The target is invasion protein IalB from Alphaproteobacteria.

Target sequence: MKAISRLLISLSSLLVISGPALSSEWLTETGSDRNGRDYVNIRVMDADYNLSLSCDAREDSRVFFQLMVASLPHLFAQDGMTANLKLRFSLPGGGEYEDSISVYYFDGGPGDQAWQGTFPASYTTLNVFANALIIELLNPEGTLLFLLPTKGMSLGVDAIRRQCAIGLI

Starting minibinder: MDEVEFTEEQEKELDKIEEELKKQYKEKGLSKSQFFLALYRNQENFGLFLYLFDYFQYKRRKEEER

All structures and binding effects here are computed rather than measured, so any of them may be mistaken.

## Round 1

The binder swaps S33->M/F46->V rank far worse than the starting design. Binder S33 hydrogen-bonds to target D79, while binder F46 rests against target Y39, S54 and C55. The variant cannot be placed reliably, so its contacts are unknown. Losing the serine hydroxyl or the aromatic ring could each be responsible. The starting sequence remains the working design.

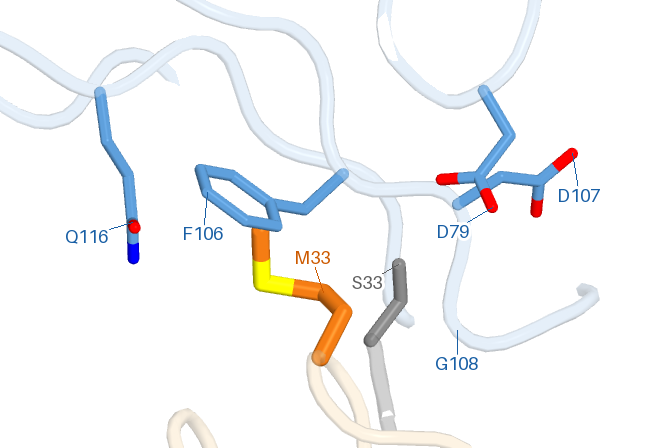
S33->M laid onto the earlier pose near target D79, F106 and D107, with the old side chain gray, the new one orange and target residues blue. Here and below, any dashes link polar atoms that lie close in one sampled model; the description keeps to bonds found in a majority of the models.

## Round 2

Predicted affinity is higher with G47->S/Q57->E, both in binder helix 3. Serine keeps the glycine's backbone hydrogen bond to target D33, adds one to D56 and touches R37. Glutamine only grazes target Y104 and T118, whereas glutamate hydrogen-bonds to both the backbone and side chain of T118. Either set of polar contacts could explain the gain, which comes although binder Y40 loses its bond to target S54. Both swaps enter the working design.

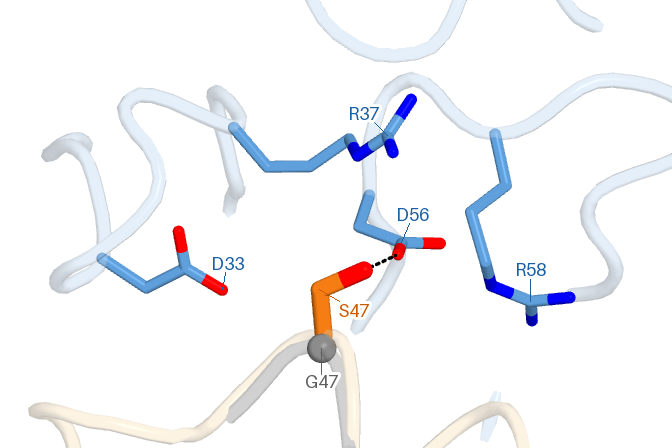
G47->S among target D33, R37, D56 and R58.

## Round 3

D2->L/Y40->L is predicted to impair binding severely and is dropped. Binder position 2 keeps its backbone hydrogen bond to target R62. In helix 2, binder Y40 hydrogen-bonds to target S52 and lies against F64 and Q66, of which leucine retains only F64. The lost reach and hydroxyl of tyrosine are the likelier cause, though that swap is not tested alone.

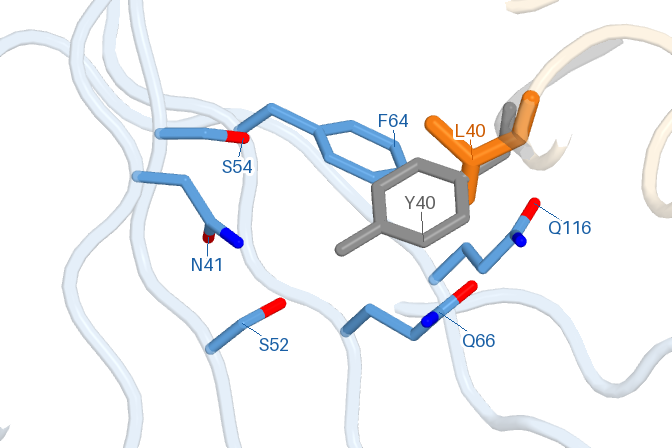
Y40->L beside target S52, S54, F64 and Q66.

## Round 4

With R41->M/F46->W, the binder ranks far below the working design, and no dependable complex emerges. Methionine cannot reproduce the salt bridge from binder R41 to target D112. Tryptophan may be too bulky for the spot that binder F46 occupies against target Y39 and S54. Either could account for the drop, and neither swap is kept.

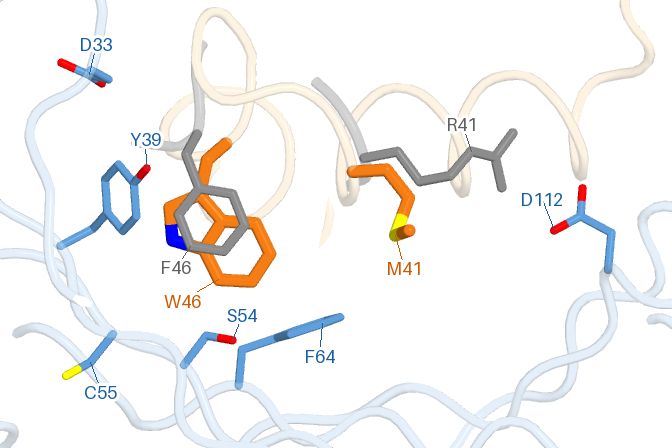
R41->M/F46->W overlaid on the earlier pose, with target Y39, S54, F64 and D112.

## Round 5

L37->F/E57->S lowers predicted affinity. Binder L37, in helix 2, touches target F106 and D112, and phenylalanine extends this to G108, Q113 and A114. Serine at binder position 57, however, gives up the hydrogen bonds to target T118 and finds no lasting partner. It is probably too short, and the broader contact of phenylalanine either fails to compensate or has its own cost. The working design stands.

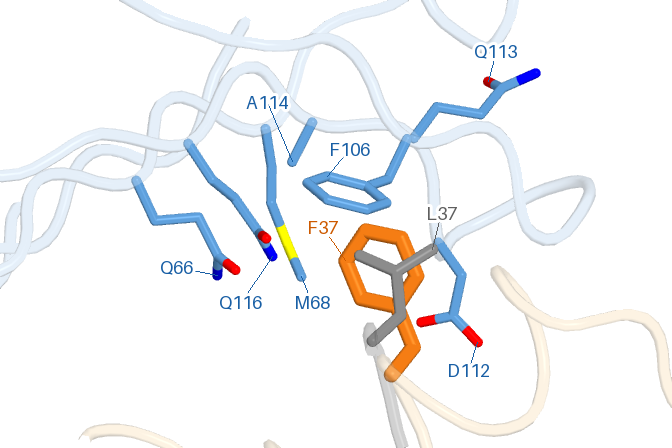
L37->F with target F106, D112, Q113 and A114.

## Round 6

The pair Q43->M/L48->D is predicted to be advantageous. In the binder loop between helices 2 and 3, methionine trades glutamine's hydrogen bond to target Y39 for packing against Y39 and N41. Binder L48 has no persistent contact, while aspartate hydrogen-bonds to target N35 and touches L7. Binder Y40 also gains hydrogen bonds to target N41 and S54, so the benefit may be spread across this region. Both swaps are carried forward.

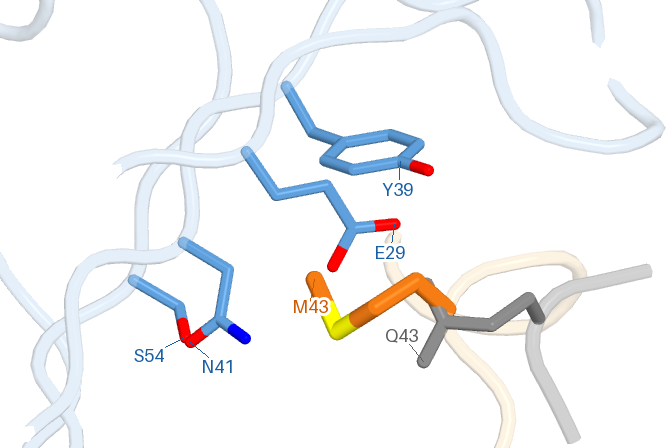
Q43->M near target E29, Y39 and N41, with the old binder laid onto the new pose.

## Round 7

F35->W/F49->L ranks much worse and is set aside. Binder F35 touches target L14, a contact that tryptophan does not hold. At binder position 49, leucine still meets target F64, but may fit it less well than another aromatic ring does. Other contacts also disappear, including binder F56 with target Y104, suggesting a disturbance that spreads beyond the swapped positions.

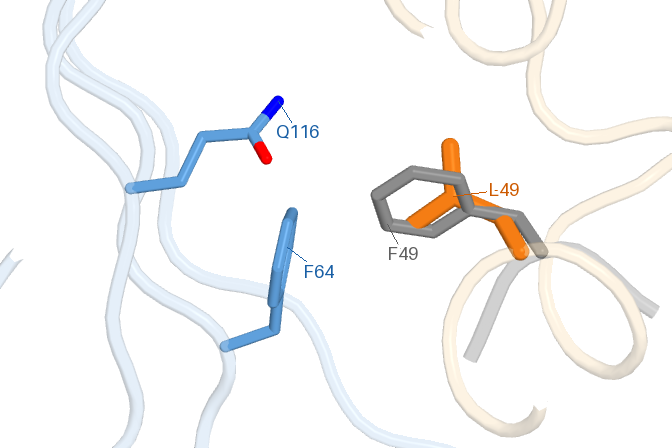
F49->L next to target F64 and Q116.

## Round 8

Predicted affinity falls steeply with D48->N/R60->E, and the variant's placement is uncertain. In the working design, binder D48 hydrogen-bonds to target N35, while binder R60 bonds to the backbone of target G80 and leans on Y104. Asparagine can still form hydrogen bonds, making the charge reversal the more drastic change chemically, but their effects cannot be separated. Neither is kept.

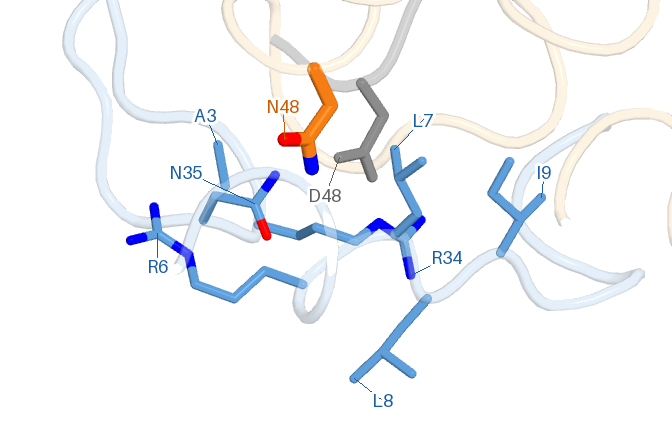
D48->N superimposed on the earlier pose, near target L7, R34 and N35.

## Round 9

L52->M/D54->E is predicted to be tolerated, ranking about level with the working design. Binder L52 only brushes target I9, and methionine makes no sustained contact. At binder position 54, the longer acid moves the salt bridge from target R62 to R58 but remains near the negative charge of target D60. One mixture of attraction and repulsion apparently replaces another, and the working design is unchanged.

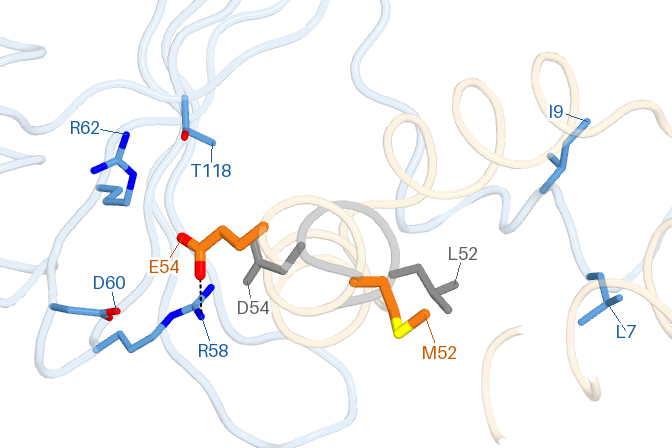
L52->M/D54->E with target I9, R58, D60 and R62.

## Round 10

D54->L/R60->Q is predicted to improve binding. Leucine gives up aspartate's salt bridge to target R62 and instead packs against R62 and T118. It also removes a negative charge beside target D60, which may more than repay the lost bridge. Glutamine keeps arginine's contact with target Y104 but not its bond to G80. Binder E57 regains a hydrogen bond to the backbone of target T118, another possible contributor. Both swaps join the working design.

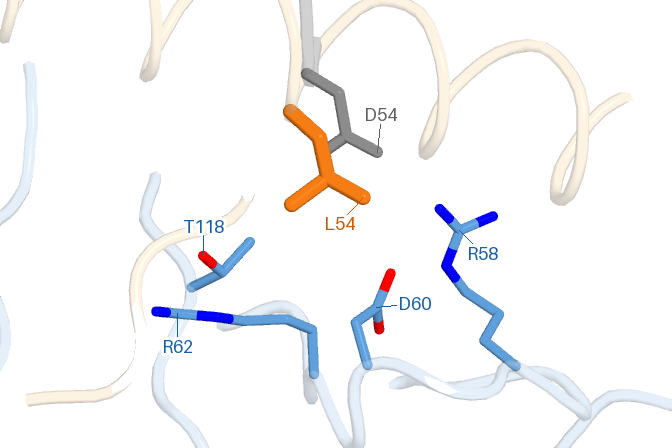
D54->L amid target R58, D60, R62 and T118.

## Round 11

The swaps D48->P/F49->L are predicted to be highly damaging, leaving no trustworthy bound arrangement. Proline cannot make aspartate's hydrogen bond to target N35 and may distort the beginning of binder helix 3. Leucine again removes the ring that meets target F64. Both variants carrying F49->L fare badly, which casts suspicion on it without isolating it. The pair is discarded.

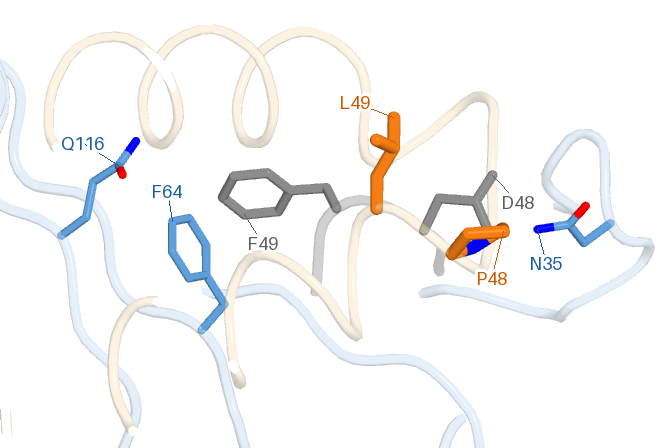
D48->P/F49->L laid onto the earlier pose, with target N35, F64 and Q116.

## Round 12

E3->Q/E57->R gives a much lower predicted affinity and is not adopted. Binder E3 has only a glancing contact with target R62, whereas binder E57 hydrogen-bonds to target T118. The variant has no reliable pose to inspect, but arginine cannot accept hydrogen bonds as glutamate does, so position 57 is the more plausible source of the loss.

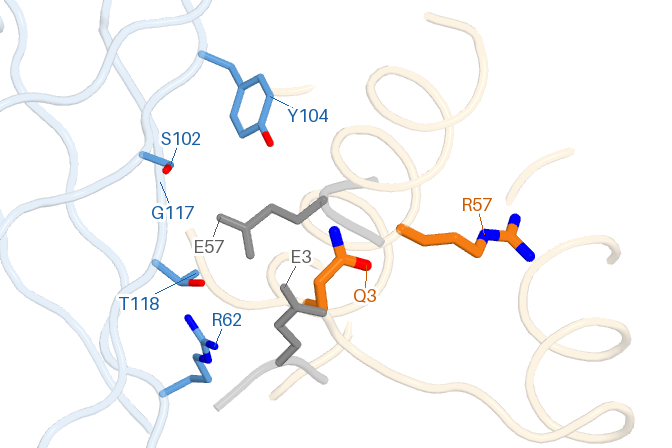
E3->Q/E57->R overlaid on the earlier pose, beside target R62, Y104 and T118.

## Round 13

The ranking is essentially unchanged by L50->F/L54->I. Binder L50 touches target R58, and phenylalanine also reaches R62, V63, F64 and T118. At binder position 54, isoleucine keeps target R62 and exchanges T118 for R58. The patch seems to accept different hydrophobic shapes, though the contacts do not explain why the extra packing brings no gain. The working design keeps both leucines.

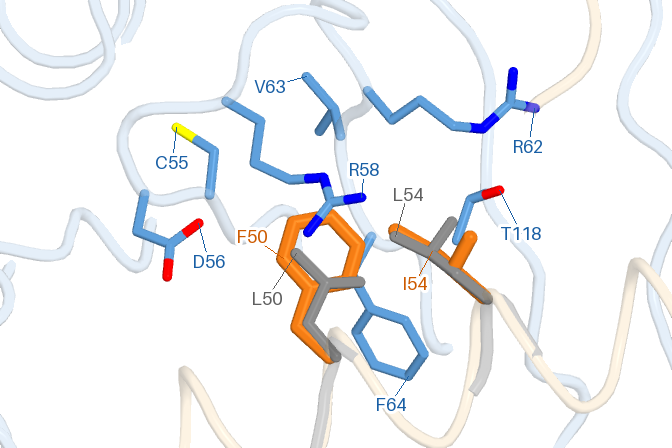
L50->F/L54->I near target R58, R62, F64 and T118, with the old binder laid onto the new pose.

## Round 14

L37->E/F56->Q ranks far worse, with no convincing position on the target. Binder L37 lies against target F106 and D112, so glutamate would put a negative charge beside a ring and another acid. Binder F56 meets target Y104 and F106, an aromatic surface that glutamine probably covers poorly. Both swaps remove nonpolar partners of target F106, and neither is retained.

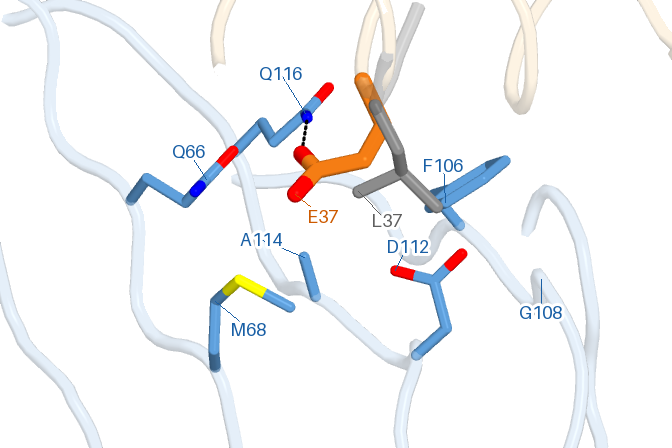
L37->E with target F106, G108, D112 and A114.

## Round 15

Predicted binding is sharply impaired by Y40->L/S47->G, and the complex cannot be modelled with confidence. Binder Y40 now hydrogen-bonds to target S54 and contacts F64 and Q66. The side chain of binder S47 bonds to target D33 and N35 and touches R37. Each swap removes a hydroxyl that is in use, so both may contribute. The working design stays as it is.

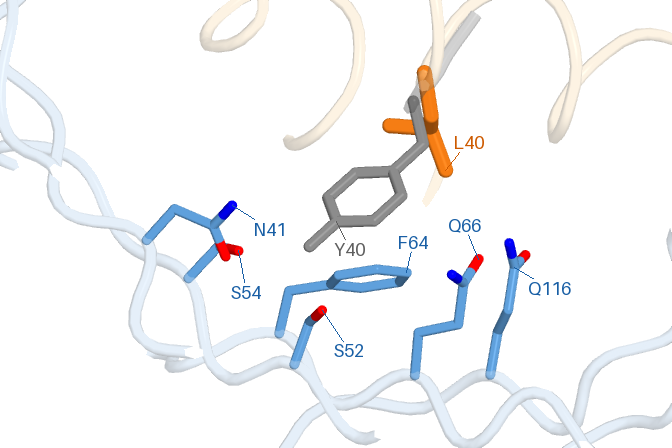
Y40->L placed on the earlier pose, among target N41, S54, F64 and Q66.

## Round 16

Q34->L/Y40->V ranks worse and is left behind. At binder position 34, leucine loses glutamine's hydrogen bond to the backbone of target G108, while still touching G108 and adding D112. Valine at binder position 40 keeps target F64 but loses S54 and Q66. Together with the leucine variants, this suggests that a smaller aliphatic side chain does only part of tyrosine's job.

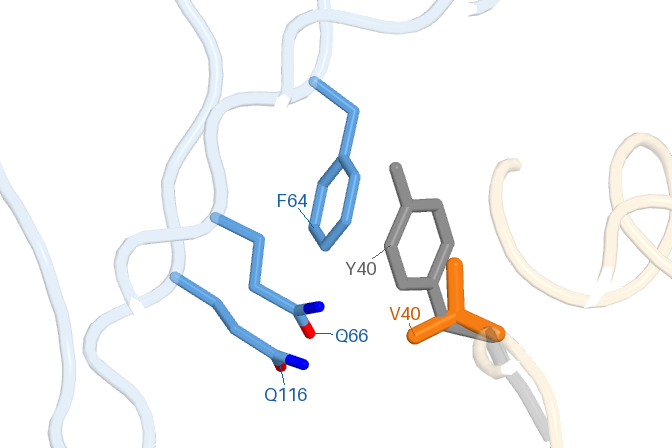
Y40->V beside target F64, Q66 and Q116, with the old binder laid onto the new pose.

## Round 17

With E3->W/F46->Q, predicted affinity is far lower. Tryptophan makes fuller contact with target R62 than glutamate does. Binder F46 sits against target S54, C55, D56 and F64, but glutamine touches only target Y39. The pose shifts, and other contacts go, including binder M43 with target N41 and binder L50 with target R58. The phenyl ring plausibly helps seat the whole binder. Neither swap is carried forward.

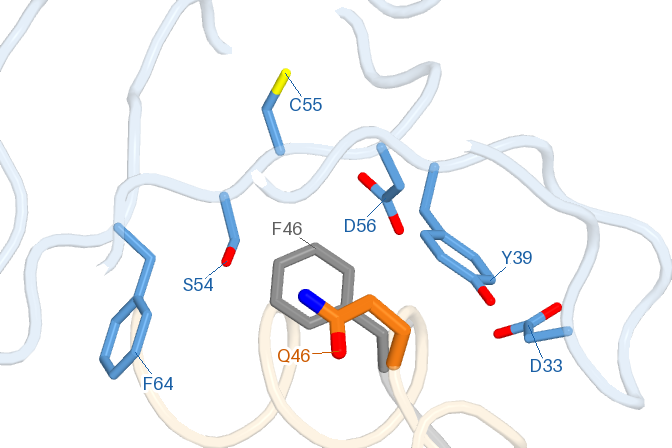
F46->Q among target Y39, S54, C55, D56 and F64.

## Round 18

R41->Y/L50->M is predicted to be roughly neutral. Tyrosine loses arginine's salt bridge to target D112 and makes no stable contact in its place. Methionine keeps leucine's contact with target R58 and adds R62, F64 and T118. Either the bridge matters little or the added packing offsets its loss. The working design is retained.

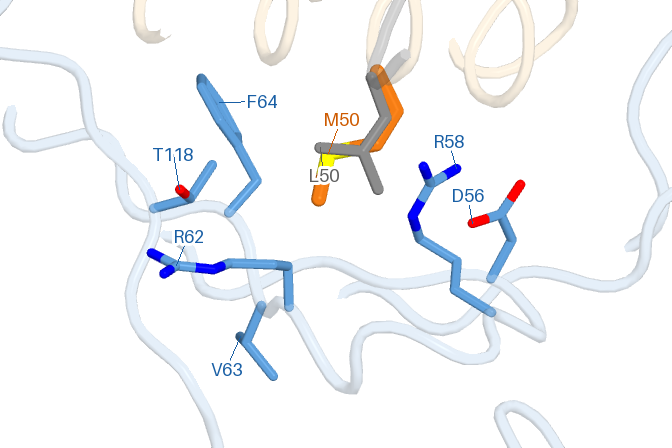
L50->M with target R58, R62, F64 and T118.

## Final design

The best design is the one from round 10, carrying Q43->M/G47->S/L48->D/D54->L/Q57->E/R60->Q. It ranks far better than the start, and its interface is predicted with confidence.

Final sequence: MDEVEFTEEQEKELDKIEEELKKQYKEKGLSKSQFFLALYRNMENFSDFLYLFLYFEYKQRKEEER

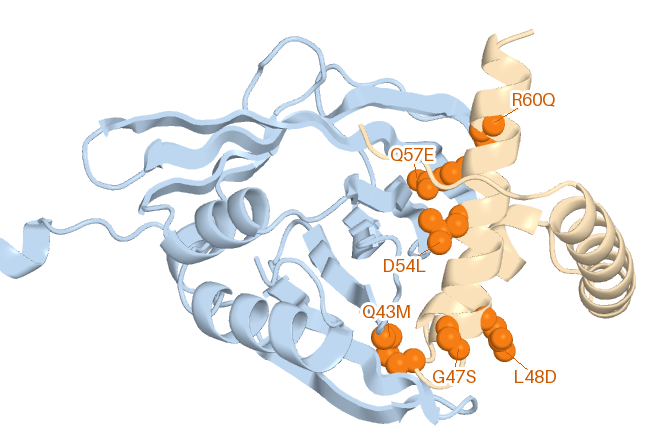
The whole final complex, with the target pale blue, the binder pale orange and side chains that differ from the start as orange spheres.

## What IalB wants from a binder

The predictions favor an aromatic and hydrophobic face on binder helices 2 and 3, laid across the target's strands. Binder F46, F49 and F53 gather around target F64, while binder F36, L37, F53 and F56 cover target F106. Tyrosine is favored at binder position 40, where it combines packing with a hydrogen bond to target S54. Because swaps come in pairs, single-position preferences are inferences, and those for binder F36 and F53 rest on contacts alone.

Around this core, the predictions favor well-placed polar groups: binder S47 and D48 toward target D33 and N35, and binder E57 toward target T118. Binder S33 and Q34 supply hydrogen bonds to target D79 and G108. Methionine at binder position 43 appears to suit target Y39 and N41, and an uncharged hydrophobic residue at binder position 54 suits the mixed charges of target R58, D60 and R62. Binder position 50 accepts leucine, methionine or phenylalanine, and the arginines at 41 and 60 can be replaced in some combinations.

The predictions argue against shrinking binder Y40, replacing F46 or F49, shortening E57 or reversing its charge, placing proline at 48, or making 37 and 56 polar together. Extra contact from a larger side chain does not by itself mean higher predicted affinity.